Designing a nanobody against a SUF system regulator

The target is the SUF system Fe-S cluster assembly regulator from Gammaproteobacteria.

Target sequence: MLKISKLLDYGLLVVVTIAQNDSNPYSAAKIAEFTGLNIPTVRKLLNQLSLANIVTSKRGIEGGYTLVSDSRDITVLDIVKCVEKDVNLTECCDLQKKCSLGNCMVSGYWKVLNSQLLSLLSKTSIYDIVNNKDKS

Starting nanobody, numbered sequentially along the chain: EVQLVESGGGLVQTGDSLRLSCAASGSTIYINPMAWFRQAPGKQRELVARVTYLGVIDYADFAKVRFTISRDTAKQTVYLQMSSLRPEDTAVYYCAVDTPRGDYWGQGTQVTVSS

Predicted structure:
């Protein structure tokens, strides 16, 4: 079964919080207060998101975080890749690693499912989450 | 267009318990903090309790012992269980959703505690 880490959940929560505020950016401390996350966790996630060019900080008296791109252009897959480095269902789905079983008929099936998972994650934007009117 | 509908208010006697409910509808509110506030006649509106999406709770000092906030994310509902009610708890109780652009408020439900 696909295992989603707590850091992925928290990363999405942080990004969605930032995306809700387009005119008065929140500091790391305010993001922590709003989300209920502790400040060290928020700072770790903001650093990861900044290195991936998903968020940026402004300097000044009230420093805060904003999205680098329009929320329509940032996908759930972008966040997953930022936090988890990759999204693989099994070791056989990692193109950088050999399948440990040797006979890969089952491995081929997992690669197809993995590709379909990545496609689904790439179709949902941060904008969709913030402005979601459907019942997904 | 967040809509908040409070219920459960009414007239009770000192020592009674009362459970307030707030049903919320609208986009994205399930990830935002929700809170109860109250306003007694002639006083400023004050926080009673607040709960984040992750379940972190903040109580006002007067509420810590006697009141419990809880949240059912699946029903998009927040509750305030009030116990050992006193006349000084008489107020209009408001449900709120905290957003970066400002709070959304319900219309409030009256709680009256008689001696």
């Amino acid at each position: 079964m696909l295992k989603i880490s707590k850091l992925l959940d928290y990363g999405l929560l942080v990004v969605v919080t930032i995306a809700q505020n387009d005119s008065n950016p929140y500091s790391a401390a305010k993001i922590a207060e709003f989300t209920g996350l502790n400040i060290p966790t928020v700072r770790k996630l903001l650093n990861q998101l900044s290195l991936a060019n998903i968020v940026t900080s402004k300097r000044g008296i009230e420093g805060g975080y904003t999205l680098v791109s329009d929320s329509r252009d940032i996908t759930v897959l972008d966040i997953v890749k930022c936090v988890e480095k990759d999204v693989n269902l099994t070791e056989c789905c990692d193109l950088q690693k050999k399948c440990s079983l040797g006979n890969c008929m089952v491995s081929g099936y997992w690669k197809v499912l993995n590709s379909q998972l990545l496609s689904l994650l790439s179709k949902t934007s941060i904008y969709d989450i913030v402005n979601n009117k459907d019942k997904s | 267009e967040v809509q908040l509908v409070e219920s459960g208010g009414g007239l009770v006697q000192t020592g009674d318990s009362l459970r307030l409910s707030c049903a919320a509808s609208g986009s994205t509110i399930y990830i935002n903090p929700m809170a109860w506030f109250r306003q007694a006649p002639g006083k400023q509106r004050e926080l009673v309790a607040r709960v984040t999406y992750l379940g972190v709770i903040d109580y006002a000092d007067f509420a810590k012992v006697r009141f419990t906030i809880s949240r059912d994310t699946a029903k998009q509902t927040v509750y305030l269980q009030m116990s050992s009610l006193r006349p000084e708890d008489t107020a209009v109780y408001y449900c709120a959703v905290d957003t970066p652009r400002g709070d959304y408020w319900g219309q409030g439900t009256q709680v009256t505690v008689s001696s």

Every structure and outcome here is a computed prediction, not a laboratory measurement.

Problem: Could T99→S in the binder weaken the interaction with the target?

Solution: Yes, it is predicted to weaken it greatly. T99, in the CDR3 loop, only grazes target Q20, Y26 and F34, yet with serine the binder has no convincing placement. Such light contacts don't explain the loss, though threonine's methyl group may help shape the loop. The starting design remains the current lead.

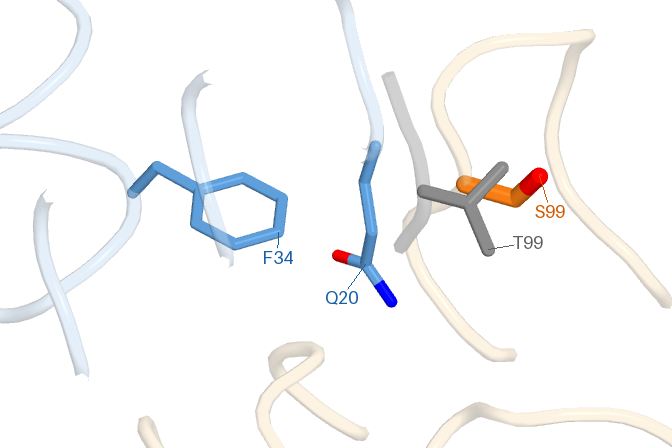
T99→S near target Q20 and F34, with the old side chain gray, the new one orange and target residues blue. The close-ups each come from a single predicted structure, whose polar contacts are dashed; the text counts only contacts that most of the models share.

Problem: Is the D98→E variant going to bind the target worse?

Solution: No, it is expected to bind better. Both acids rest against target F34 from CDR3, so the contacts offer no clear reason. Glutamate's extra methylene may simply fit the ring more comfortably. This design becomes the current lead.

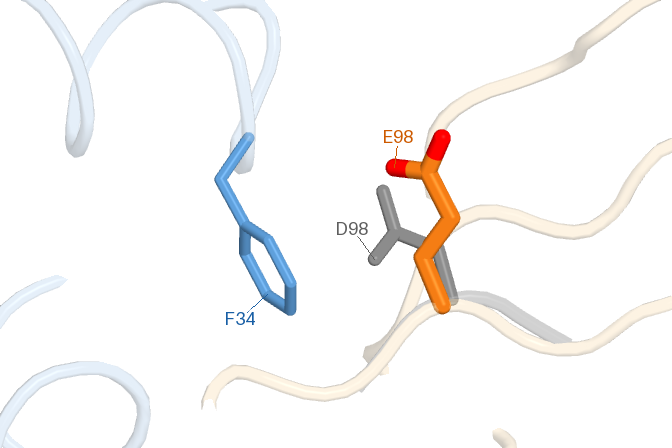
D98→E beside target F34.

Problem: Would I31→W disrupt binding to the target?

Solution: No, predicted binding looks about the same. In CDR1, I31 lies against L13 and V16 on a target helix. Tryptophan keeps both and also reaches target I129. This hydrophobic patch seems to have room for a large ring, but the added contact brings no clear benefit, and the current lead keeps isoleucine.

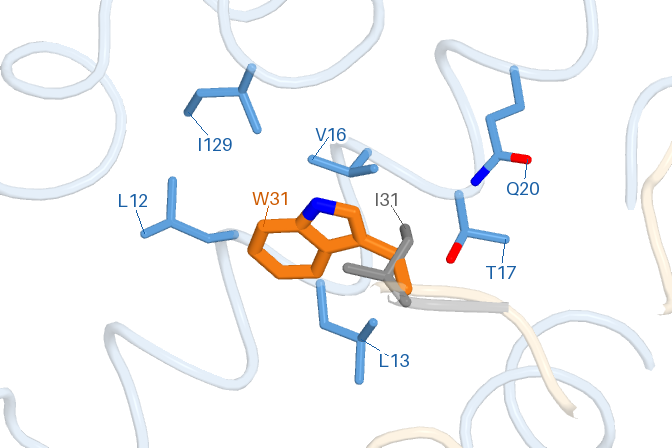
I31→W among target L12, L13, V16 and I129.

Problem: Is I31→K a gain or a loss for binding?

Solution: A large loss, by the prediction. Lysine still touches target L13 but loses V16. Since isoleucine and tryptophan both suit this spot, the likely trouble is putting a charge on a greasy surface. The swap is dropped.

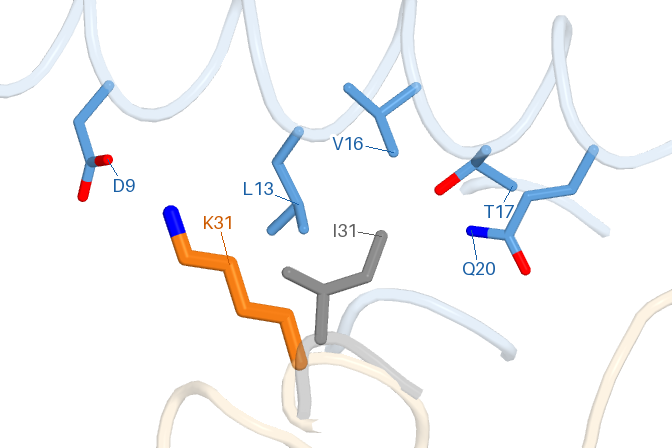
I31→K near target D9, L13 and V16.

Problem: How would you characterise the binding outcome of P100→G?

Solution: Impaired binding is predicted. This CDR3 proline nestles against target Q20, N21, Y26 and F34. Glycine trades that packing for backbone hydrogen bonds to target N21, N24 and Y26. Binder T28, I31 and T52 gain contacts, while R101 loses its hydrogen bond to the backbone of target Q20. The new bonds apparently cannot replace the ring's fit and stiffness, and proline stays.

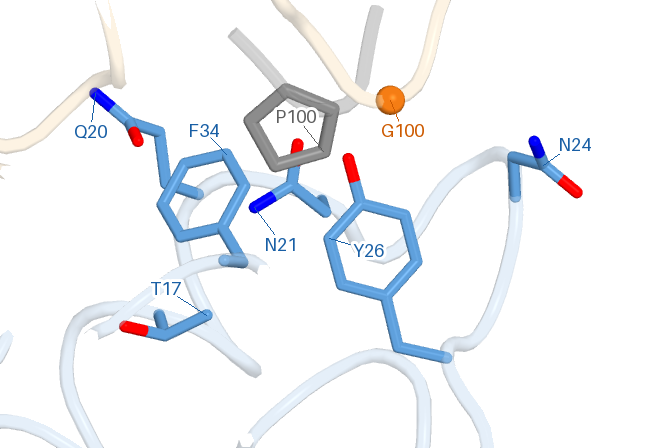
P100→G with target Q20, N21, N24, Y26 and F34.

Problem: Is it correct to say that N32→D/L54→Q outperforms the current lead?

Solution: No, it is predicted to underperform badly, with no reliable binding position. In the current lead, binder N32 hydrogen-bonds to target Q20 and touches F34, while L54 in CDR2 sits against target Y10, L13 and L37. Aspartate removes a hydrogen bond donor and adds a charge, and glutamine makes a hydrophobic contact polar. Either could be responsible, and neither is kept.

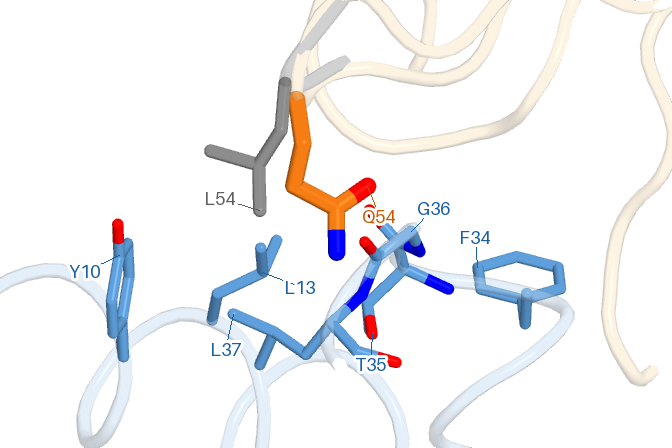
L54→Q laid onto the earlier design's pose, near target Y10, L13 and L37.

Problem: Could N32→Q/Y53→F weaken the interaction?

Solution: Yes, the modelled interaction is far weaker, and the binder cannot be placed with confidence. Glutamine lengthens the amide side chain that bonds to target Q20, and phenylalanine strips the hydroxyl from a CDR2 ring that touches target L13. A second setback involving binder N32 suggests its geometry matters, but the pairing leaves that unproven. The current lead stands.

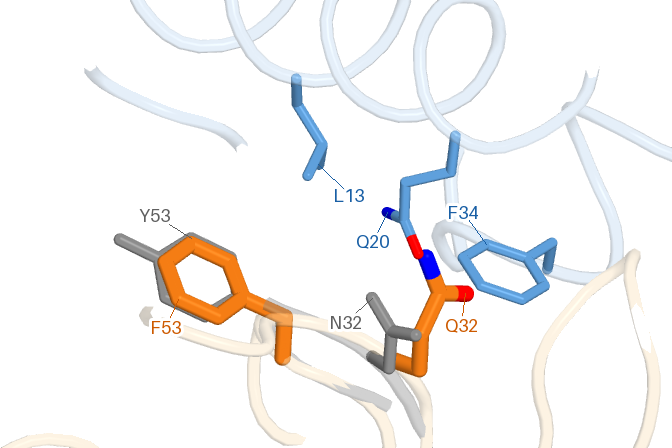
N32→Q/Y53→F laid onto the earlier design's pose, with target L13, Q20 and F34.

Problem: Is the N32→Q/P100→V variant going to bind the target worse?

Solution: Yes, far worse in the prediction, which settles on no trustworthy complex. Valine is hydrophobic but lacks the backbone-locking ring that fits against target Q20, N21, Y26 and F34. Glutamine may also misplace binder residue 32's bond to target Q20. The effects cannot be separated, and both swaps are discarded.

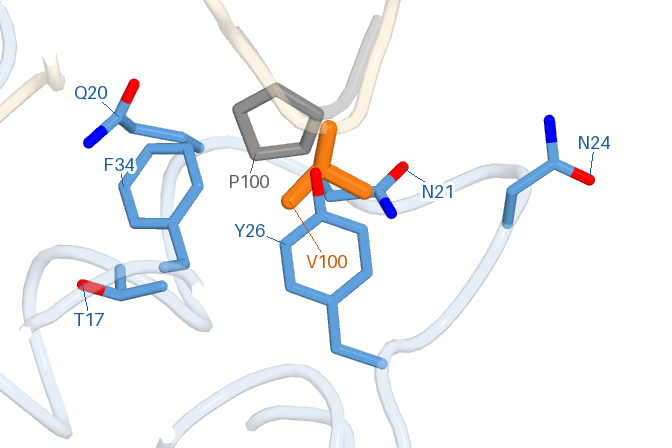
P100→V laid onto the earlier design's pose, beside target Q20, N21, Y26 and F34.

Problem: Would G26→Y/P100→E disrupt binding?

Solution: Yes, predicted binding is severely disrupted, leaving no dependable arrangement to inspect. Binder G26, in CDR1, only brushes target K133, and tyrosine there adds bulk and restricts the backbone. Glutamate replaces the well-packed proline with a flexible acid near target D22. Either change might do the damage, and the current lead is unchanged.

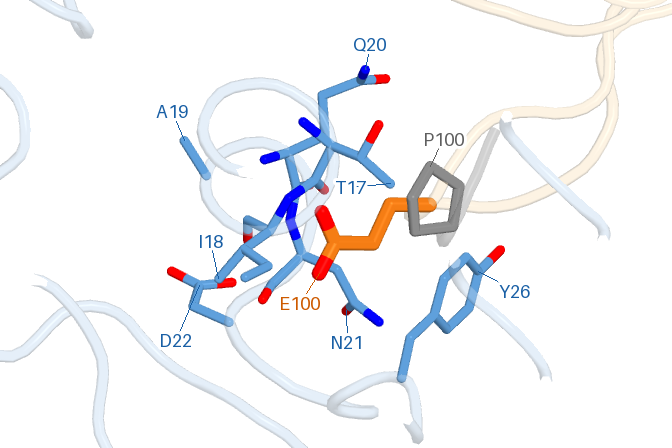
P100→E laid onto the earlier design's pose, near target Q20, N21, D22 and Y26.

Problem: Would you call R101→D a gain or a loss for binding?

Solution: Seemingly neither; the prediction is a wash. R101 in CDR3 forms a salt bridge with target D22 and a hydrogen bond to the backbone of target Q20. Aspartate instead bonds to the backbone of D22, bringing two negative charges close. Tolerance of this reversal suggests the salt bridge contributes little, perhaps because water screens it. The current lead retains arginine.

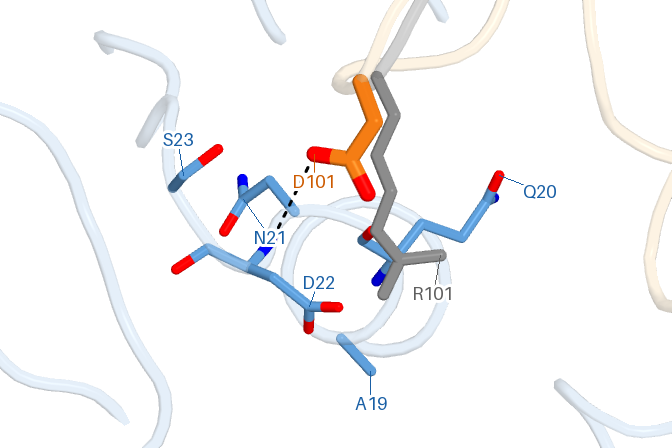
R101→D beside target Q20, N21 and D22.

Problem: What is the binding outcome of I31→W/Y53→P?

Solution: Improved binding is predicted. Tryptophan adds target L12 and I129 to isoleucine's contacts with L13 and V16. Proline keeps tyrosine's contact with target L13 and adds T35. Nearby, binder T52 and L54 gain hydrogen bonds to the backbone of target T35, and binder R50 gains a salt bridge with target E33. Binder T28 loses target V130, and R101 loses its bond to target Q20.

Tryptophan alone made little difference, so proline appears to tip the balance, by itself or together with the larger ring. It may hold CDR2 in a shape suited to backbone pairing. Both swaps enter the current lead.

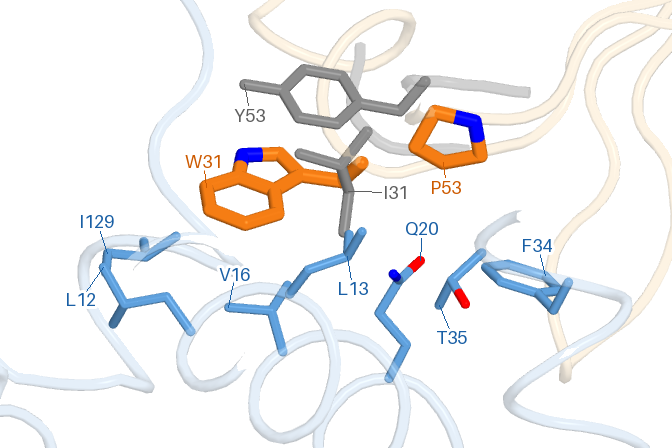
I31→W/Y53→P with target L12, L13, V16, T35 and I129.

Problem: Is it fair to say that P100→K outperforms the current lead?

Solution: No, it is expected to underperform. Lysine lies along target T17, Q20, N21 and Y26 and hydrogen-bonds to the backbone of I18, N21 and N24. However, proline's contact with target F34 disappears, as does binder R101's salt bridge. As with glycine, extra hydrogen bonds seem a poor trade for a rigid ring against F34. Proline is kept.

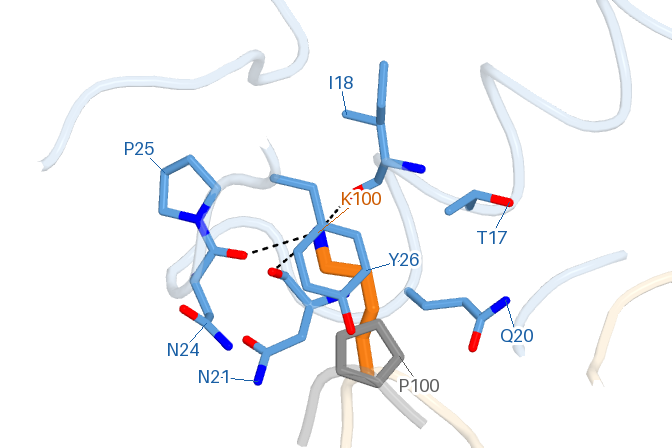
P100→K among target T17, I18, Q20, N21, N24 and Y26.

Problem: Could L54→R weaken the interaction with the target?

Solution: Unlikely; it is predicted to strengthen it. Arginine preserves leucine's packing against target Y10, L13, T35, G36 and L37 and its backbone bond with T35, then adds a hydrogen bond to Y10. Its long stem probably stands in for leucine while its tip supplies the polar contact.

Elsewhere, binder V2 and S25 engage target D134, and binder G26 pairs with the backbone of target K135, although E98 loses a salt bridge to target K30. Some of the benefit may therefore be indirect. This design becomes the current lead.

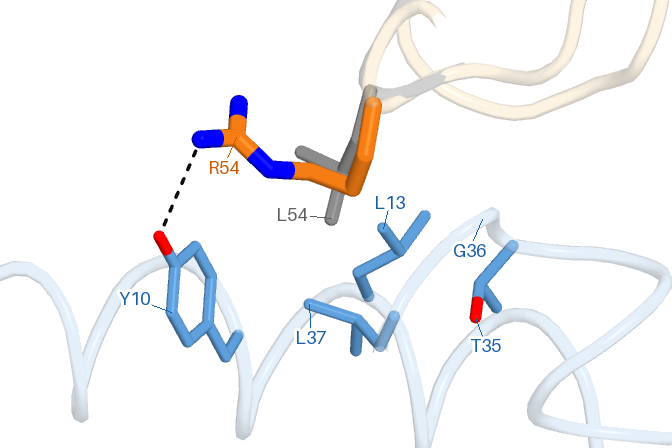
L54→R with target Y10, L13, T35, G36 and L37.

Problem: Is the W31→I variant going to bind the target worse?

Solution: Yes, computed binding is worse. Tryptophan spans target L12, L13, V16, I129 and K133, whereas isoleucine reaches only V16. The contacts of binder V2, S25 and G26 with the target's tail also vanish, though S27 gains a bond to target N132. Tryptophan was neutral earlier, so its value seems to depend on the CDR2 swaps made since. It stays.

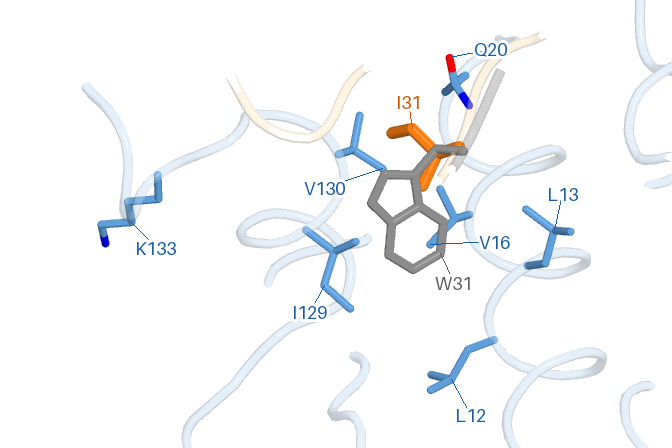
W31→I among target L12, L13, V16, I129 and K133.

Problem: Would P33→L/P100→Y disrupt binding to the target?

Solution: Yes, heavy disruption is predicted, and no credible docking emerges. Both binder prolines lean on target F34, one from CDR1 and one from CDR3. Larger replacements could crowd that ring or loosen the loops, but the share due to each is unknown. Neither is carried forward.

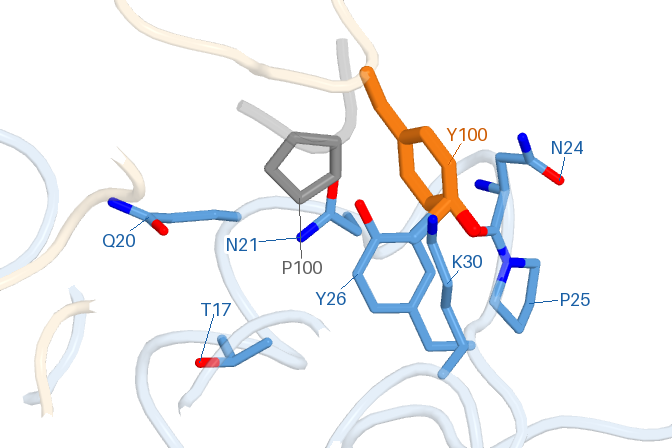
P100→Y laid onto the earlier design's pose, near target Q20, N21, Y26 and K30.

Problem: Is S27→P a gain or a loss for binding?

Solution: Seemingly a loss, as modelled. S27 in CDR1 uses both backbone and side chain to hydrogen-bond with the backbone of target K133. Proline makes no lasting target contact, and binder V2, S25 and G26 let go of target D134 and K135. Lacking both a backbone NH and a hydroxyl, proline probably unzips this stretch. Serine is retained.

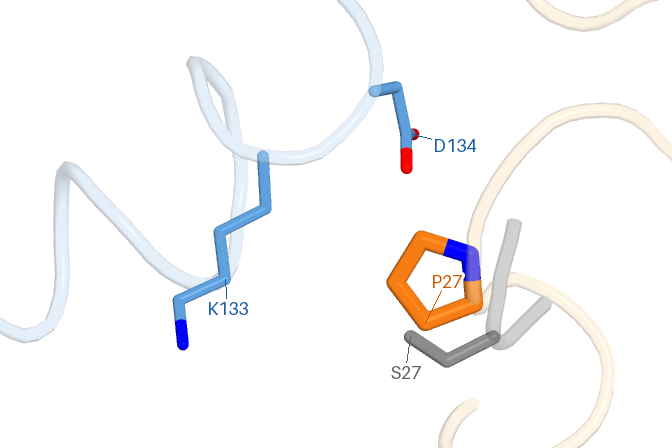
S27→P beside target K133 and D134.

The best design overall carries I31→W/Y53→P/L54→R/D98→E. It is predicted to bind far better than the starting nanobody, with a confidently modelled interface.

Final sequence: EVQLVESGGGLVQTGDSLRLSCAASGSTIYWNPMAWFRQAPGKQRELVARVTPRGVIDYADFAKVRFTISRDTAKQTVYLQMSSLRPEDTAVYYCAVETPRGDYWGQGTQVTVSS

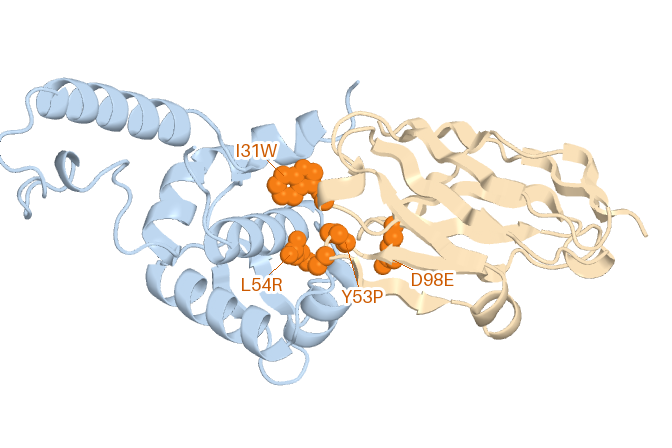
The final complex, with the target pale blue, the binder pale orange and side chains that differ from the start as orange spheres.

For this target, the predictions favor covering the hydrophobic patch at L12, L13, V16 and I129 with tryptophan at binder position 31, in combination with the reworked CDR2. There they favor proline at 53, backbone bonds to target T35, and arginine at 54, which both packs and hydrogen-bonds against target Y10. Around target F34, they prefer glutamate to aspartate at binder position 98, and proline at 100. Serine at binder position 27 appears to secure the pairing with the target's tail, while the charge at 101 matters little.

The predictions argue against lysine at binder position 31, proline at 27, serine at 99, and giving up P100's packing for more hydrogen bonds. Binder G26, N32 and P33 are also sensible to keep, although the evidence against changing them comes only from paired swaps.